The target is SEED AND ROOT HAIR PROTECTIVE PROTEIN from Arabidopsis thaliana: YYGNEADPETGKLIPIAVEGIIKCKSGGKTYPIQGATARIACVKVDAYGNELVPISILSSKTDAKGYFIATIFPSQLRAGRTVTKCKTYLYKSPLADCDFPTDVNKGVRGQPLSTYRILQDKSFKLYWAGPFFYTSEPTYY

The starting design is an 83-residue minibinder: DLEKEIKKYNSQFAELIDYLFSEGRFEQVKAVIEQIINYFEKLSEKEKKEVIEKAKKAKSKEELLKILLEAIKKDPDFIKAYQ

Structure prediction before any mutation:
């Protein structure tokens, strides 16, 4: 499952963060988008394993290199709840001339969390998502 | 020091912050602060905006850590929830 989980040695939940890059692909050029946002959506799960109303978190706005980050803290959940099945979506581009989302790396249908590294002492799972792309033109079917 | 003070509230969060600084990712530390401060329930909307604006203007690691620690002291319960 794609979410926070307990460390089997301590029982302590390992918090997660999601980082990635959002770019524009237009006119044969690819460049980072500053000021874009991603959305991370997860299913909430109670202590009995029941799936609850989902949670949705907006990332920070991307910096000049197109990087965003979002953290999901257990305090955004009620006690005894975790998140699972987390996916990262394109949410908003600030560029009026590059705001058609593409499904590259599942930016439209949602990229499941997969690639991560664990920070020192199992303090955080830092997931990588994307890169994701907008274009200047709608995708043809 | 400021890092040890933050670790007293949440060692896992402190490790994320330390990681970002060690990678030269100063702007991503600002991004984390801006993202989480909205969930500090004991801060008014005015106080949240003040923290965000101070973080945007910060020019050093020490300045960001001070801003973060002051916010945590006003609402430690959000950050301690990882423990």

The site spans target strands bearing Ile69, Leu119, Phe124 and Leu126, loop residues Thr71 and Phe73, and a short helix containing Ser75 and Gln76. The binder covers it with helices 2 and 3 and its C-terminal loop. All structures and effects on binding here are computed from a model's assessment of the interface, not measured. Mutations always refer to the binder, and each variant is made from the best design so far, called the parent.

## Variant 1

What follows from p.Gln12Tyr, p.Leu16Phe and p.Gln28Gly? Binder Gln12 hydrogen-bonds to the backbone of target Leu13, binder Leu16 rests against target Leu119 and Phe124, and binder Gln28 only grazes the site.

Result: The variant ranks about the same, and the parent stays. Tyr12 hydrogen-bonds to target Asp7 and Ser123, while Phe16 reaches target Ala17, Ile69 and Thr71. These gains may merely offset contacts lost.

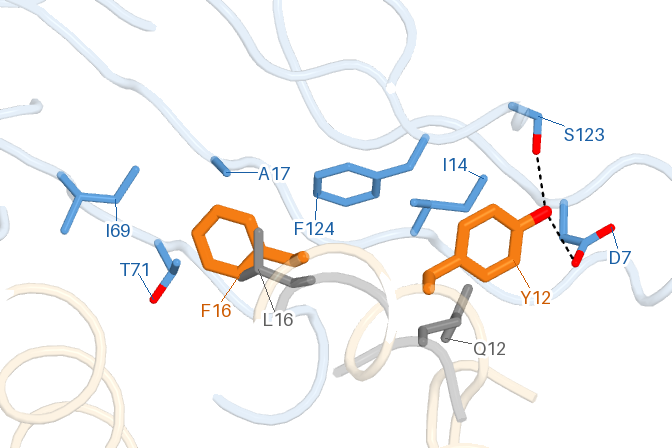
Mutations p.Gln12Tyr and p.Leu16Phe (old side chains gray, new orange) with target Asp7, Ile69 and Phe124 (blue). Only one of the repeated predictions is pictured each time, with dashes for its possible hydrogen bonds; the text follows the consensus of the predictions, so the two can differ.

## Variant 2

How does p.Gln12Tyr fare alongside p.Gln28Trp and p.Ala81Thr? Binder Gln12 lies against target Pro15 and Ser123, binder Gln28 is peripheral, and binder Ala81 touches target Ser75.

Result: It ranks worse and is dropped, with no reliable placement of the binder. Since Tyr12 is tolerated in variant 1, suspicion falls on the bulky tryptophan or the threonine.

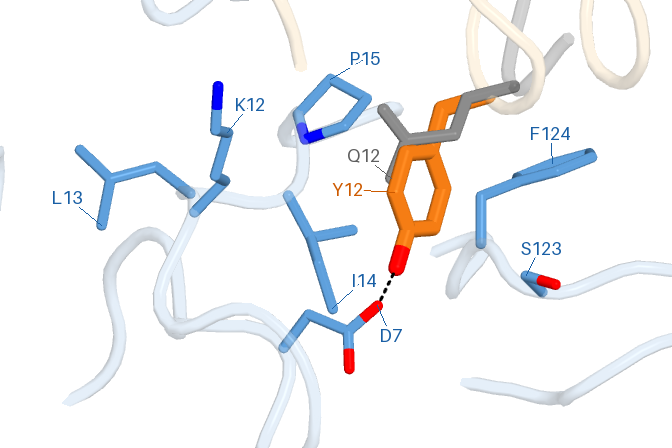
Mutation p.Gln12Tyr with target Leu13, Pro15 and Ser123.

## Variant 3

What do p.Gln12Thr, p.Tyr19Val and p.Ala81Ser do together? Binder Tyr19, on helix 2, hydrogen-bonds to target Arg117 and covers target Leu119 and Leu126. Binder Gln12 and Ala81 meet target Pro15 and Ser75, respectively.

Result: The set is predicted to be harmless but is not kept. Thr12 hydrogen-bonds to target Ser123, and Val19 still touches target Leu119, suggesting that a smaller nonpolar group can do part of tyrosine's job.

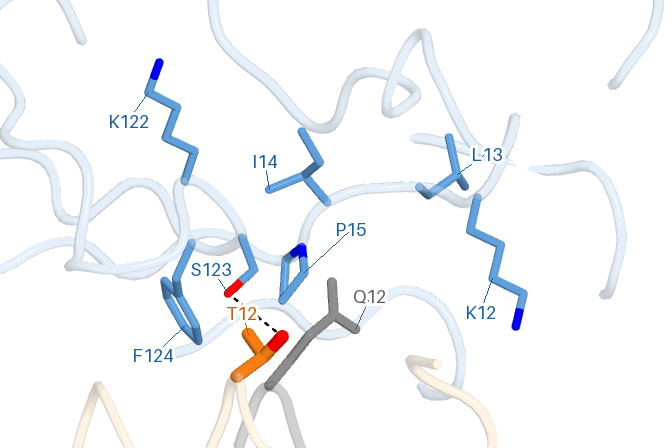
Mutation p.Gln12Thr with target Pro15, Ser123 and Phe124.

## Variant 4

What is the effect of p.Gln35Ala alone? Binder Gln35, on helix 3, lies against target Ala70 and hydrogen-bonds to both backbone and side chain of target Thr71.

Result: The mutation is predicted to be harmful and is discarded. No dependable binding arrangement emerges. Alanine lacks the amide for those bonds, which probably anchor helix 3 in this parent.

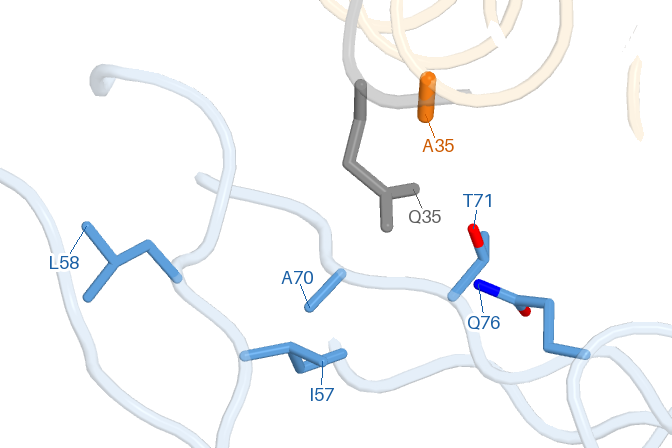
Mutation p.Gln35Ala with target Ala70 and Thr71.

## Variant 5

How does p.Gln28Ala compare with the parent? Binder Gln28, on helix 3, brushes target Asp63, Tyr67, Phe68 and Ile69.

Result: The ranking is essentially unchanged, so the parent remains. Ala28 just reaches target Ile69. The glutamine apparently contributes little in this arrangement.

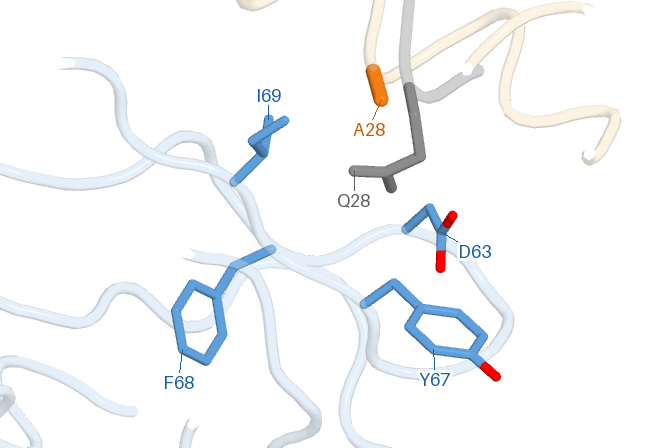
Mutation p.Gln28Ala with target Asp63, Tyr67 and Ile69.

## Variant 6

What happens with p.Phe13Val, p.Leu16Phe and p.Tyr82Lys? Binder Phe13 and Tyr82 both lean on target Phe73, and binder Leu16 on target Leu119 and Phe124.

Result: This variant ranks about level and is not adopted. The binder shifts, with its Val13 and Phe16 touching target Phe73 and its Lys82 backbone bonding to target Lys12. The added ring may compensate for those removed.

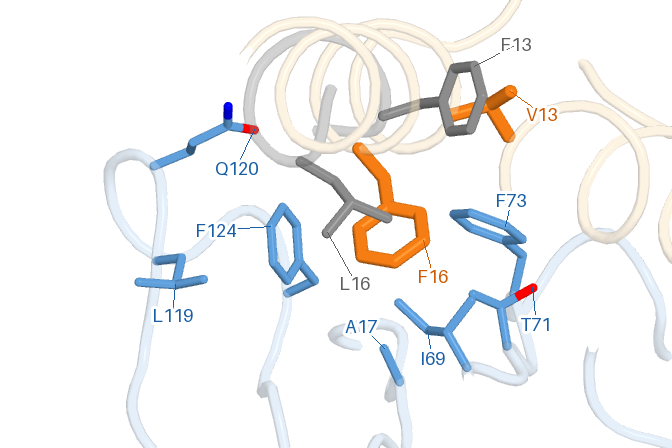
Mutations p.Leu16Phe and p.Phe13Val with target Ile69, Phe73 and Phe124.

## Variant 7

What does p.Leu16Ile change? Binder Leu16 points from helix 2 toward target Leu119 and Phe124, and isoleucine is the same size but branches nearer the backbone.

Result: It ranks slightly better and becomes the parent. The binder shifts, Ile16 contacts target Phe73 and Phe124, and binder Tyr19 gains a hydrogen bond to target Glu19. The new shape may fit these aromatic rings a little more closely.

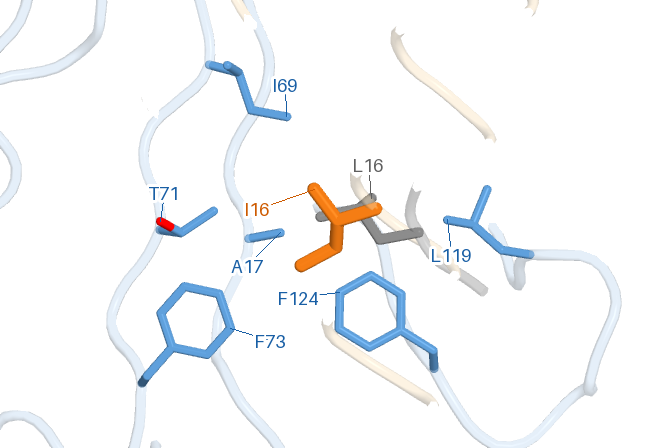
Mutation p.Leu16Ile with target Phe73, Leu119 and Phe124.

## Variant 8

Where do p.Tyr19Gln, p.Arg25Leu and p.Gln35Asn leave the design? Binder Tyr19 hydrogen-bonds to target Glu19 and Arg117, binder Arg25 forms salt bridges with target Glu19 and Asp63, and binder Gln35 bonds to target Thr71.

Result: The variant ranks far worse and is dropped. It cannot be placed with confidence. Losing the ring, the positive charge or the longer amide's reach could each contribute.

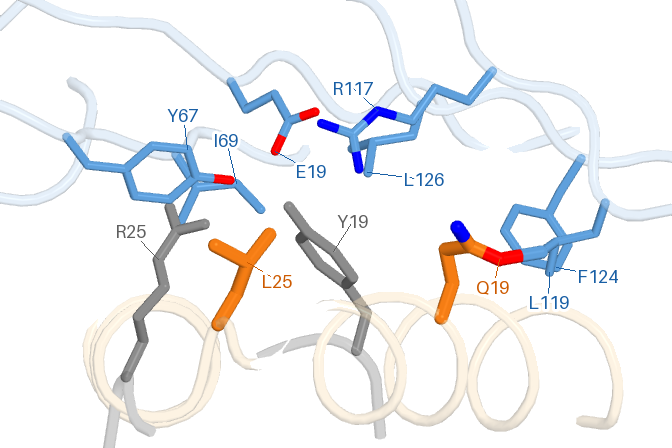
Mutations p.Tyr19Gln and p.Arg25Leu with target Glu19, Arg117 and Leu126.

## Variant 9

How do p.Ile16Met, p.Leu20Ile and p.Tyr39Gly fare? Binder Ile16 touches target Phe73 and Phe124, binder Leu20 meets target Ile69, and binder Tyr39 rests on target Gln76.

Result: They are predicted to be very harmful, and the parent stands. The binder's position becomes uncertain. Glycine removes a packing surface and may loosen helix 3, though the helix 2 mutations could share the blame.

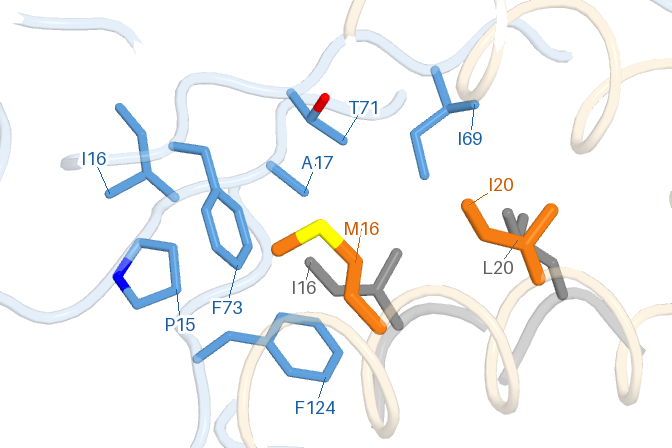
Mutations p.Ile16Met and p.Leu20Ile with target Ile69, Phe73 and Phe124.

## Variant 10

What comes of p.Gln35Leu alone? Binder Gln35 still hydrogen-bonds to target Thr71, and leucine offers a nonpolar group of similar size.

Result: Leucine ranks worse and is rejected, with no trustworthy model of the complex. Together with variant 4, this suggests that hydrogen bonding matters more than bulk here in these parents.

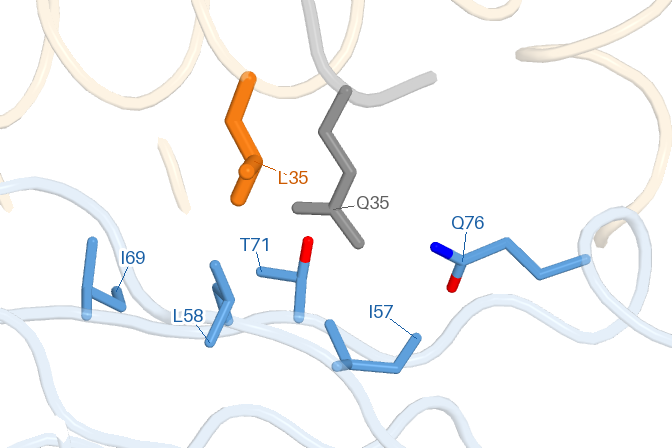
Mutation p.Gln35Leu with target Ile57, Ile69 and Thr71.

## Variant 11

What happens when p.Gln35Ala comes with p.Ile36Asn and p.Ile79Phe? Binder Gln35 bonds to target Thr71, binder Ile36 touches target Phe73, and binder Ile79, in the C-terminal loop, has no consistent contact.

Result: The variant ranks better, and all three mutations carry forward. The binder repositions, with Ala35 against target Ser60 and Asn36 making no lasting contact. Binder Phe79 meets target Phe73 and Gln76, and its backbone hydrogen-bonds to target Ser75 and Gln76. Because Ala35 alone ranks worse in variant 4, its companions probably enable a fit that no longer needs the glutamine.

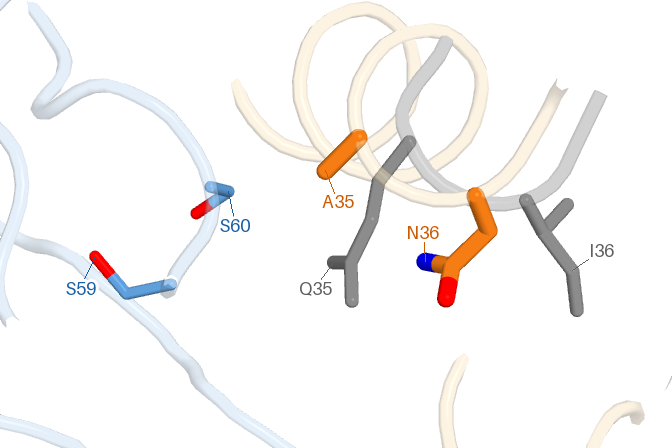
Mutations p.Gln35Ala and p.Ile36Asn with target Ser59 and Ser60, the parent overlaid on the new pose.

## Variant 12

What do p.Tyr19Ser, p.Ala35Leu and p.Lys80Leu bring? Binder Tyr19 bonds to target Glu19 and covers target Leu119, Phe124 and Leu126. Binder Ala35 adjoins target Ser60, and binder Lys80 skims target Ser75.

Result: This combination ranks far worse and is discarded. Its contacts cannot be assigned reliably. Serine may leave the nonpolar patch uncovered, and leucine may crowd the space that alanine fits.

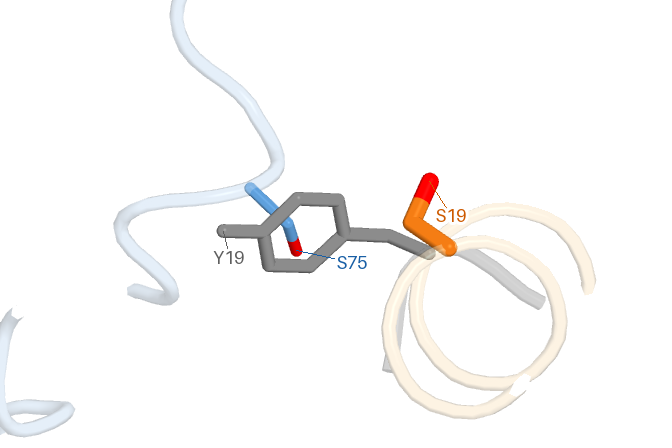
Mutation p.Tyr19Ser, with target Ser75 drawn and the parent overlaid on the new pose.

## Variant 13

How does the design respond to p.Gln12Leu, p.Asp18Gln and p.Ala35Gln? Binder Gln12 bonds to the backbone of target Leu13, binder Asp18 forms a salt bridge with target Lys122, and binder Ala35 touches target Ser60.

Result: The set is predicted to be harmful and is not kept. The binder moves, Leu12 meets target Pro15 and Ser123, and Gln35 regains its bonds to target Thr71, but Gln18 loses steady contact. The missing salt bridge or the movement may outweigh the restored bonds.

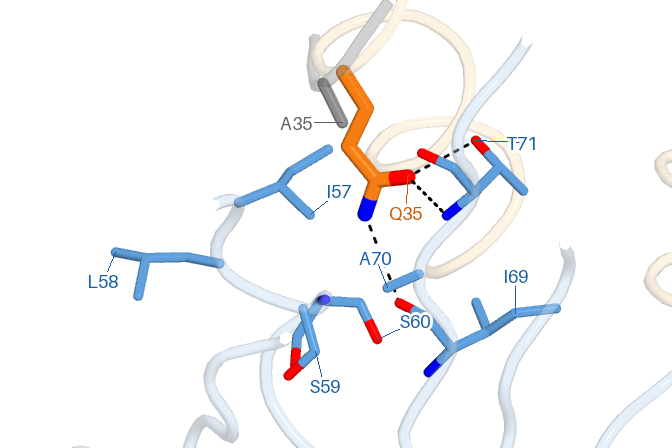
Mutation p.Ala35Gln with target Ile57, Ile69 and Thr71, the parent overlaid on the new pose.

## Variant 14

What follows from p.Tyr19Met, p.Lys80Ser and p.Ala81Thr? Binder Tyr19 contacts target Glu19, Leu119, Phe124 and Leu126, while binder Lys80 and Ala81 hardly reach target Ser75.

Result: The mutations are predicted to be harmless, and the parent is retained. Met19 lies on target Phe124 and Leu126, and both loop positions disengage. As with valine, nonpolar coverage at position 19 seems to be enough.

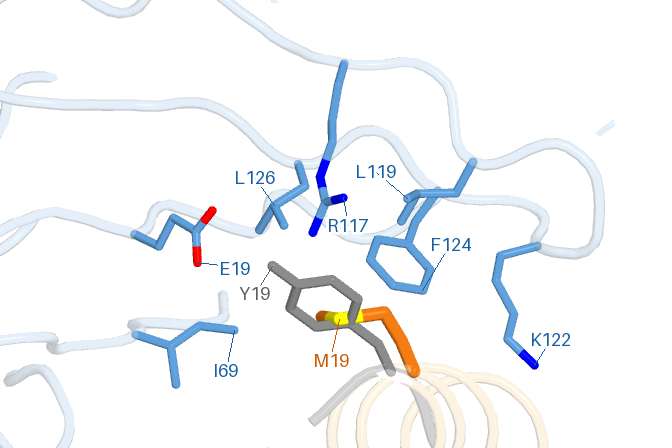
Mutation p.Tyr19Met with target Glu19, Phe124 and Leu126.

## Variant 15

Where does a variant with p.Gln12Leu, p.Glu15Asn and p.Val32Phe rank? Binder Gln12 contacts target Leu13, Pro15, Phe73 and Pro74, and binder Glu15 hydrogen-bonds to target Ser123. Binder Val32, on helix 3, scarcely reaches target Ser60 and Ile69.

Result: It ranks better and becomes the parent. Leu12 nestles against target Pro15, Phe73 and Phe124, Asn15 bonds to the backbone of target Lys122, and Phe32 spans target Ile69, Thr71 and Phe73. Fuller hydrophobic packing is a plausible cause, although no single mutation can be credited.

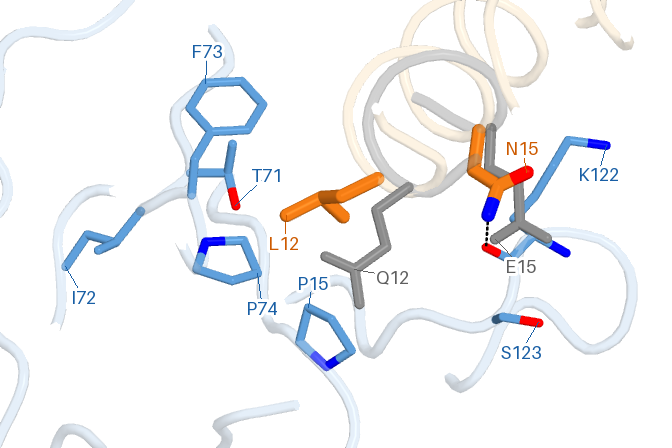
Mutations p.Gln12Leu and p.Glu15Asn with target Pro15, Phe73 and Lys122.

## Variant 16

What does p.Ile16Phe do by itself? Binder Ile16 now sits against target Thr71 and Phe124.

Result: It is predicted to be very harmful, so isoleucine stays. Phe16 touches target Ala17, Ile69, Thr71, Phe73 and Phe124, but binder Leu12 and Asn15 lose target Phe124, and binder Tyr19 loses its bond to target Glu19. Phe16 is tolerated in variants 1 and 6, so it may now be competing with binder Phe32 for the same surface.

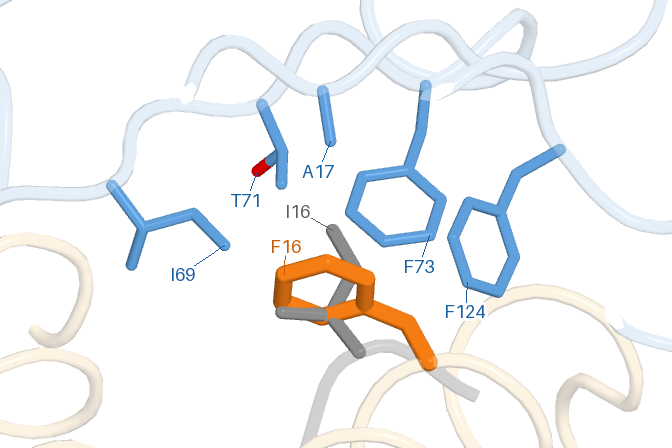
Mutation p.Ile16Phe with target Ile69, Thr71, Phe73 and Phe124.

## Variant 17

What is the effect of p.Asn10Met, p.Phe13Met and p.Asn36Thr? Binder Phe13 and Asn36 press against target Phe73, which binder Asn10 only brushes.

Result: The variant ranks worse and is dropped. The binder shifts, and of the mutated residues only Met13 keeps touching target Phe73. Looser packing around that ring may be responsible.

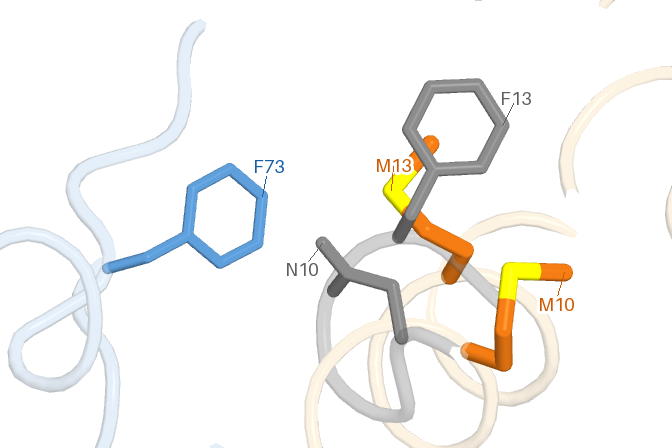
Mutations p.Phe13Met and p.Asn10Met with target Phe73.

## The design and its lessons

The best design is variant 15: DLEKEIKKYNSLFANIIDYLFSEGRFEQVKAFIEANINYFEKLSEKEKKEVIEKAKKAKSKEELLKILLEAIKKDPDFFKAYQ

It carries p.Gln12Leu, p.Glu15Asn, p.Leu16Ile, p.Val32Phe, p.Gln35Ala, p.Ile36Asn and p.Ile79Phe. It ranks far better than the start, and its interface is predicted with moderate confidence.

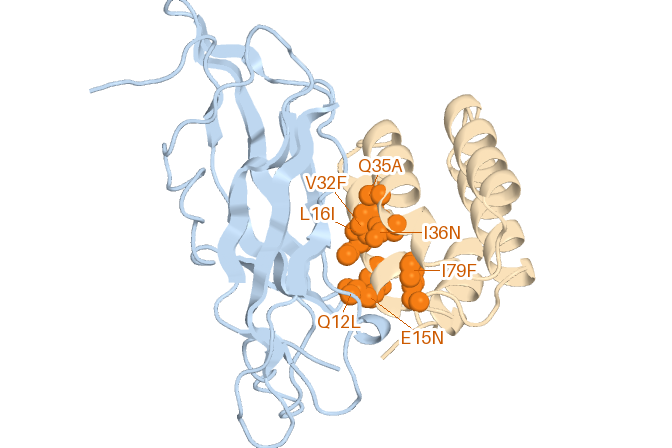
The final complex, with the target pale blue, the binder pale orange and side chains that differ from the start as orange spheres.

The predictions favor hydrophobic coverage of target Ile69, Phe73 and Phe124. Binder Leu12, Phe13, Phe32 and Phe79 gather around target Phe73, while binder Ile16 meets target Phe124 and binder Leu20 meets target Ile69. Binder position 19 appears to need nonpolar surface: tyrosine serves, and variants with valine or methionine hold level. Polar contacts complete the modelled interface, pairing binder Asn15, Arg25 and Tyr39 with target Lys122, Glu19 and Gln76, respectively.

Binder position 35 depends on its surroundings, with glutamine favored in the early parents and alanine accepted once Asn36 and Phe79 are present. The predictions argue against leucine there, and against phenylalanine at 16 in the final design. On the weaker evidence of combined mutations, they also advise against serine or glutamine at 19, glycine at 39, and removing the charge of binder Asp18 or Arg25.